# Fitting a nanobody to a mussel CARD protein

How can one binder cover both greasy helices and polar loops? This site on a CARD domain-containing protein from Mytilus galloprovincialis has hydrophobic side chains such as F7, V11 and I15, charged ones such as R14 and K29, and a tail offering backbone hydrogen bonds. Burying the hydrophobic groups must not leave the polar ones without partners.

Target sequence: MSVLPLFIDNVLERISKNMDHVHDEVLRKNCKFLKDNLKMEGLLDLMLEKGVFSPKMADEIRSKETTCDQTNTFFIILRRRGPKAFDVFMEGLKESSQTLVLERMEHSLGLDHVDQIH

Starting nanobody: DVQLVESGGGLVNPGGSLRLSCAASGRTSDNDVNGWFRQAPGKEREFVVAIIRFGLTADAVSLEGRFTISRDNAKNTVYLQINSLRPEDTAVYYCASVPLAAILNTPVEDIHLYWGQGTLVTVSS

The predicted pose of the binder on its target:
């Protein structure tokens, strides 16, 4: 009868079971873009407020001498906090009005509006 | 708009191997999910294997890993490697494509796949 639901369910299940890998690849492929465009200070405060980062984690990030190292450290820590923390990061981009970064990350995750016309 | 053309089918002996190709043209993306399906004579079309971005693949459990999908984004071509061929693998093999965002954001009943015309694989008995 319908092959489509089985195909769709298998794809969704595979993605769901591998969300850490998906997030890692998205961060890797966008590494330079994030270093060049991410506004760190307000975002870090939101991560603290939502309890995803601890004060010790924030101190480690802020201790880095360059914005580039701070950004790298931010994402190293984020990756260790799991997929729920990545969702909070995405919400933080929205709340801090970082539209350019948010749109780039949504595109990389495959969340763009889909044009099914033909 | 995506056009898909399968090739590589033919007659093979049991235990042999075959590599099918699916050349894609038109509006393609690294975010496309590609899949292989097959339809044996007198049977309904069935899912075989899919490739998702990020190096993830999903396959039908009953196929015991004999089917390997890969994708060459530079050539816009998806491959299906079929190993240890058996007579029951005889079927028309179809490649399919759909944007990942459609899978994530569209109700299942409204999702539409782009399909190729199919390529016949016959495994002698």

All structures and outcomes here are computed, with no experimental check. Numbering is sequential along each chain, not by an antibody scheme. Each mutant is made from and compared with the template, the best design so far.

## 1. P99V/I111F/L113K

In the binder's CDR3, P99 touches target V114, I111 touches target I8, and L113 touches target L4 and F7. What does replacing all three do?

Prediction: The mutant is expected to reduce affinity and has no reliable bound structure. Lysine may suit the hydrophobic patch poorly, but the mutations cannot be separated. The starting design remains the template.

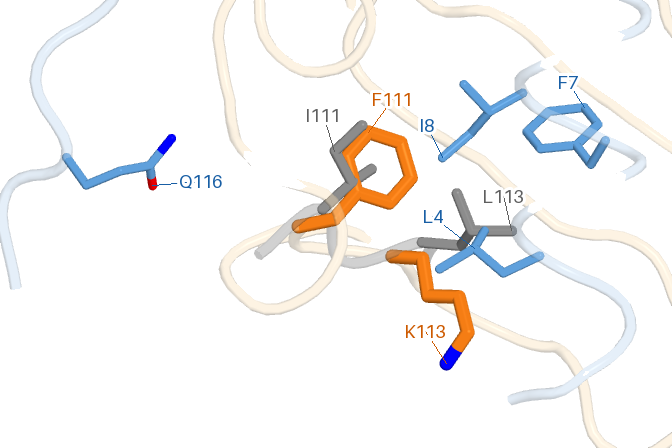
I111F and L113K near target L4, F7, I8 and Q116, with old side chains gray, new ones orange and target residues blue. Throughout, dashed lines are the polar contacts of just the one model drawn; the text counts only contacts that most of the models share.

## 2. A101G/L104R/H112Y

In CDR3, A101 grazes target G110, D112 and V114, L104 rests against target L111, and H112 makes a backbone hydrogen bond to target Q116. How does this trio fare?

Prediction: It is expected to enhance affinity and becomes the template. Binder G101 and Y112 keep the old contacts, while R104 retains target L111 and adds a hydrogen bond to the target's L109 backbone. Arginine's ability to both pack and donate bonds may help, though no mutation is isolated.

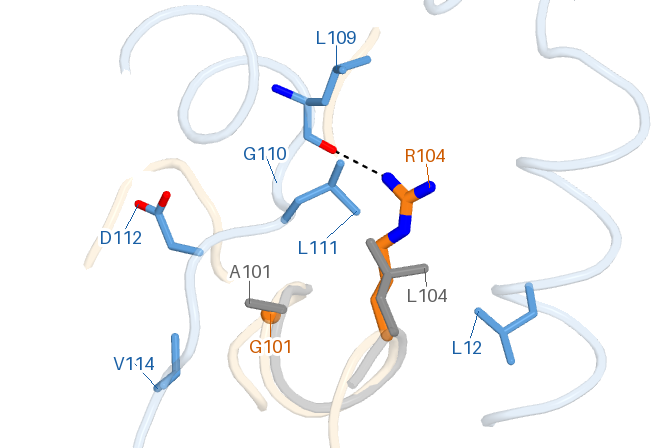
L104R and A101G beside target L109, G110, L111, D112 and V114.

## 3. A58P/Y112R

CDR2's A58 lies against target N10 and R14, and CDR3's Y112 bonds through its backbone to target Q116. What follows from proline and arginine?

Prediction: Reduced affinity is expected, so the template stays. Both positions keep their contacts, but binder I52 loses target R14, and binder R53 loses its bond to target S108. Proline may distort CDR2.

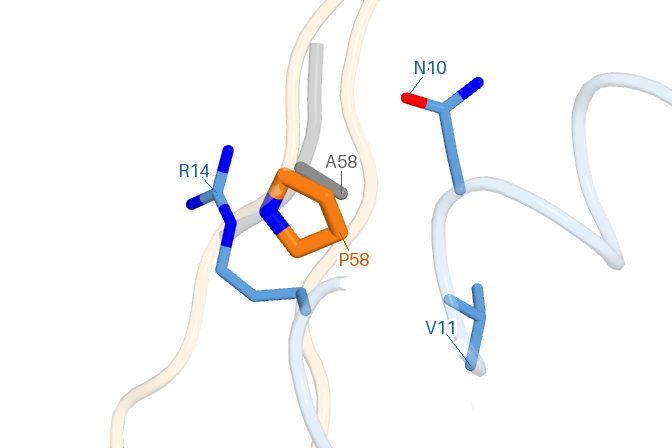
A58P with target N10, V11 and R14.

## 4. G101E/D110G

Binder G101 skims target G110, D112 and V114, while binder D110, also in CDR3, grazes target Q116. What happens if the acid changes places?

Prediction: The pair is expected to reduce affinity and is dropped. Binder E101 packs against the target loop but approaches its D112, suggesting repulsion. Binder R104 also loses its bond to target L109.

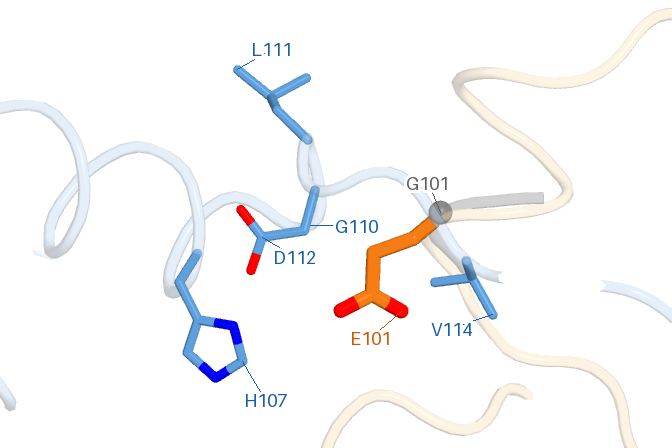
G101E near target G110, L111, D112 and V114.

## 5. R27Y/I52L

CDR1's R27 has no lasting target contact, whereas CDR2's I52 sits against target V11, R14 and I15. Do these replacements matter?

Prediction: They are expected to reduce affinity, and neither is kept. Binder Y27 finds no steady partner, and L52 retains target V11 and I15 but loses R14. Isoleucine's branching may fit this spot better.

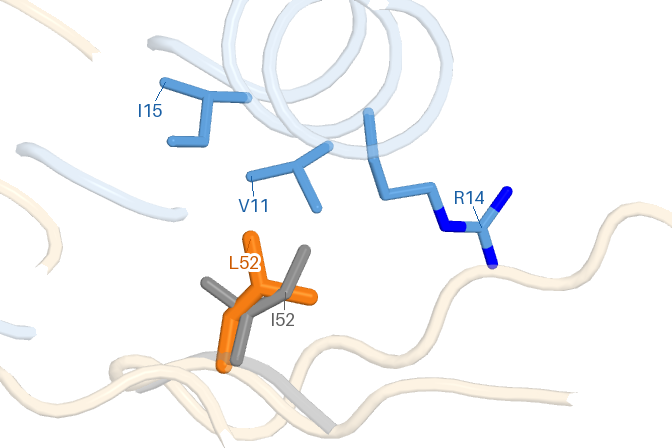
I52L against target V11, R14 and I15.

## 6. L100I/G101N

In CDR3, L100 contacts target I15, and G101 lightly touches the target loop around D112. What do isoleucine and asparagine bring?

Prediction: Affinity is expected to fall, leaving the template unchanged. Binder I100 keeps target I15, and N101 gains a hydrogen bond to the target's D112 backbone. However, binder P99 loses target V114, so a side chain at 101 may displace its neighbors.

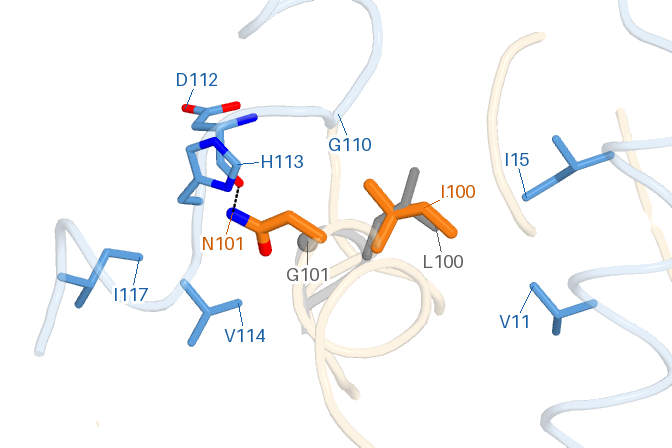
G101N and L100I with target I15, G110, D112 and V114.

## 7. N31A/T57W/L113D

CDR1's N31 brushes target H107, CDR2's T57 makes a backbone bond to target R14, and CDR3's L113 covers target L4 and F7. What is the combined effect?

Prediction: This mutant is expected to reduce affinity greatly and is discarded. Binder W57 preserves the backbone bond, but A31 has no steady contact and D113 loses target F7. Binder I103 and I111 also lose hydrophobic contacts. A carboxylate beside this nonpolar patch is a plausible cause.

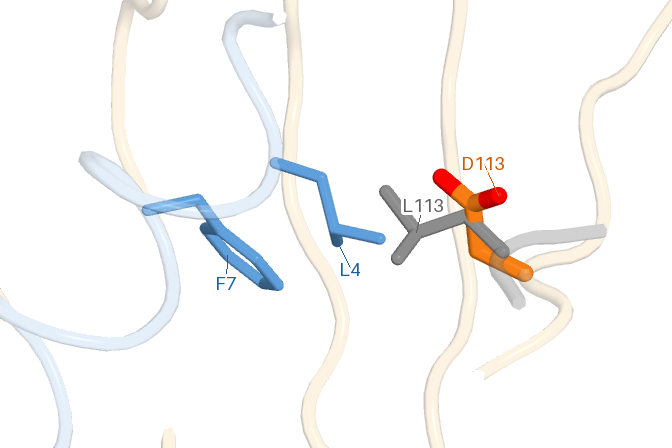
L113D beside target L4 and F7.

## 8. I52L/A102E

Binder I52 meets target V11, R14 and I15, and CDR3's A102 rests on target Q116. How does this combination compare?

Prediction: It is expected to reduce affinity, so the template stands. Binder L52 again loses target R14, while E102 leaves target Q116 and only grazes V114. Glutamate may be unwelcome near the target's acidic D112 and D115.

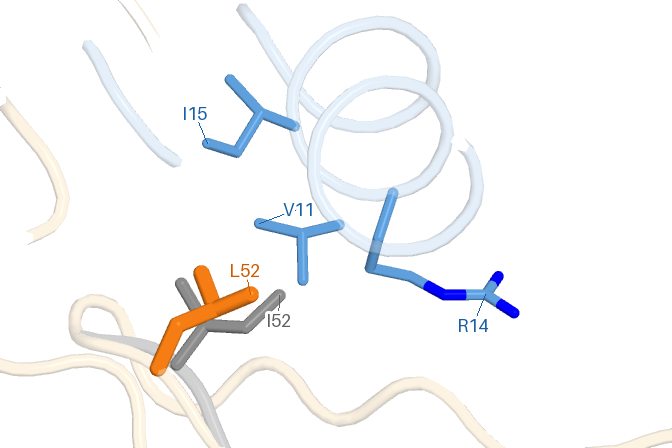
I52L among target V11, R14 and I15.

## 9. A58T/Y112K

Binder A58 touches target N10 and R14, and binder Y112 bonds to target Q116. What about threonine and lysine?

Prediction: Lower affinity is expected, and the pair is set aside. Both positions retain their contacts, but binder I103 loses target V11, and binder R104 loses its bond to target L109. The contacts do not reveal which mutation causes this.

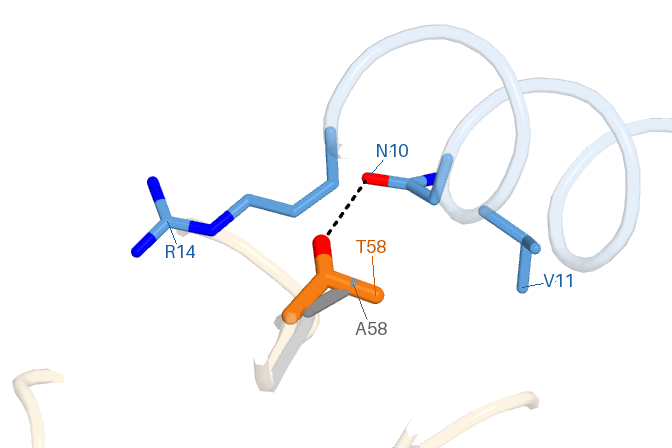
A58T next to target N10, V11 and R14.

## 10. R53I/D110E

CDR2's R53 bonds to the target's S108 backbone and lies near target K29. Binder D110 has slight contact with target Q116. What results from changing both?

Prediction: The mutant is expected to enhance affinity and takes over as template. Binder I53 only brushes target V22 and L109, and E110 still grazes target Q116. Relief of repulsion from target K29 may outweigh the lost hydrogen bond, although a contribution from E110 remains possible.

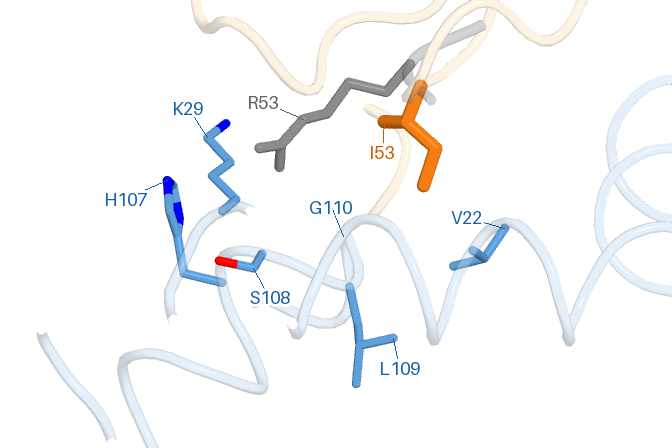
R53I near target V22, K29, S108 and L109.

## 11. F54Y/A102N

CDR2's F54 packs against target V22, E25 and V26, with a backbone bond to target H21. Binder A102 touches target Q116. What do added polar groups do?

Prediction: Enhanced affinity is expected, making this the new template. Binder Y54 keeps the old contacts, reaches target K29 and bonds to the target's S108 backbone. Binder N102 hydrogen-bonds to target H113, Q116 and the V114 backbone. Both appear to find polar partners without adding charge.

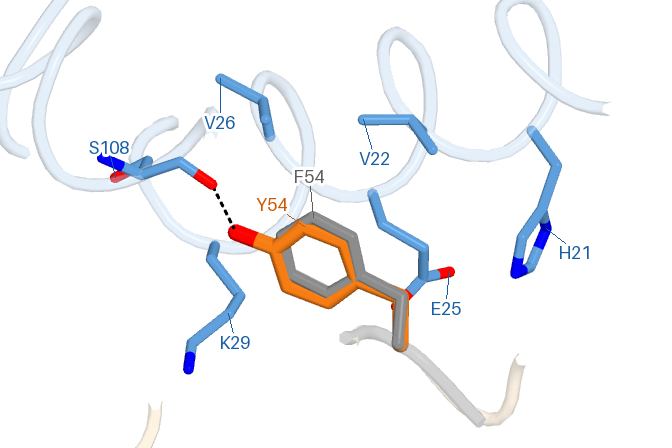
F54Y with target H21, V22, E25, V26, K29 and S108.

## 12. Y54F/N102A/R104L

Binder Y54 bonds to target S108, N102 to target H113, V114 and Q116, and R104 to target L109. What if all three revert?

Prediction: Reversion is expected to reduce affinity and is not adopted. Those side-chain bonds vanish, and binder L104 makes only glancing contacts. Binder F54 still packs as tyrosine did, suggesting that the polar groups matter collectively.

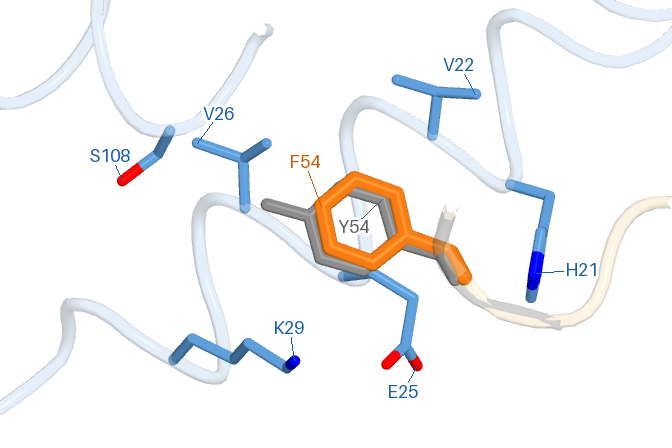
Y54F with target H21, V22, E25, V26, K29 and S108.

## 13. N102D/L113G

Binder N102 hydrogen-bonds to the target's tail, and binder L113 lies on target L4 and F7. How do aspartate and glycine perform?

Prediction: They are expected to reduce affinity, so the template holds. Binder D102 merely grazes target V114, G113 has no steady contact, and binder Y112 loses target Q116. Aspartate lacks asparagine's donor group, and glycine offers no packing surface, so either could contribute.

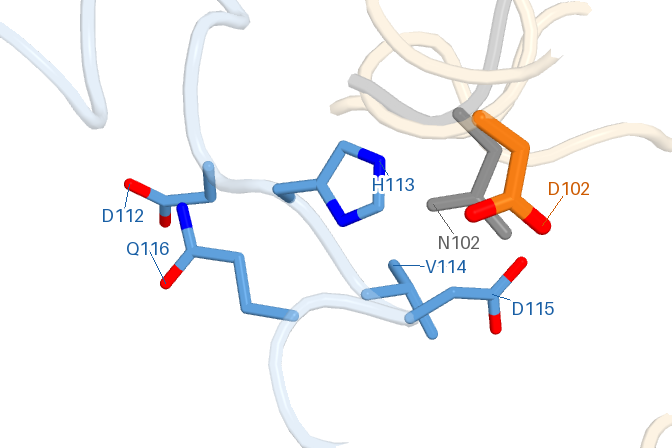
N102D beside target D112, H113, V114, D115 and Q116.

## 14. V33S/D59K/G101R

CDR1's V33 contacts target F7 and V11, CDR2's D59 brushes target N10, and CDR3's G101 shares a backbone-to-backbone bond with target G110. What do these replacements yield?

Prediction: A large reduction in affinity is expected, and the template is retained. No dependable bound structure emerges, so lost hydrophobic packing at binder position 33 and crowding at 101 are only possible explanations.

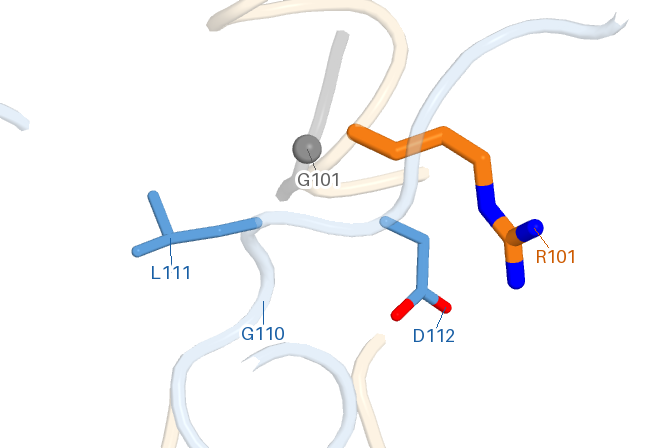
G101R near target G110, L111 and D112.

## 15. I52L/I103V

Binder I52 contacts target V11, R14 and I15, while CDR3's I103 contacts target F7, I8, V11 and L12. What comes of two conservative mutations?

Prediction: They are expected to reduce affinity sharply and are not carried forward. The mutant's placement is uncertain. Earlier I52L mutants suffered less, so shortening binder I103 may add to the cost, though the templates differ.

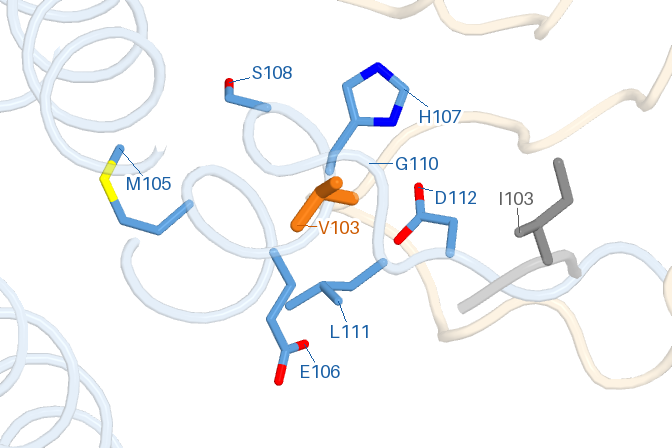
I103V overlaid on the template's pose, with target H107, S108, G110, L111 and D112.

## What the target wants

Mutant 11 is the best overall, carrying R53I/F54Y/A101G/A102N/L104R/D110E/H112Y. Its interface is modelled with confidence, and its predicted affinity is far above that of the start.

Final nanobody: DVQLVESGGGLVNPGGSLRLSCAASGRTSDNDVNGWFRQAPGKEREFVVAIIIYGLTADAVSLEGRFTISRDNAKNTVYLQINSLRPEDTAVYYCASVPLGNIRNTPVEEIYLYWGQGTLVTVSS

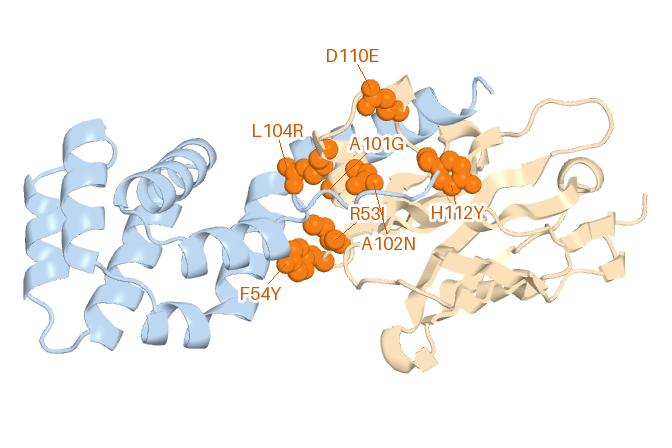
The final complex, with the target pale blue, the binder pale orange and side chains that differ from the start as orange spheres.

The predictions favor hydrophobic cover for the target's first helix. Binder V33, F37, F47, A50, V98, I103 and L113 surround target F7, while binder I52 and I111 extend the packing to target I15 and I8. Several of these are never varied, so their roles rest on modelled contacts.

Around that core, the predictions favor hydrogen-bonding side chains on the binder: tyrosine at 54, neutral asparagine at 102 and arginine at 104. Glycine at 101 appears to let the two backbones meet, and tyrosine at 112 lies along the target's tail.

On the binder, they disfavor positive charge at 53 near target K29, acids at 101 or 102, bulk at 101, leucine at 52, and charge or glycine at 113. Since every mutant combines mutations, each single-position preference remains an inference.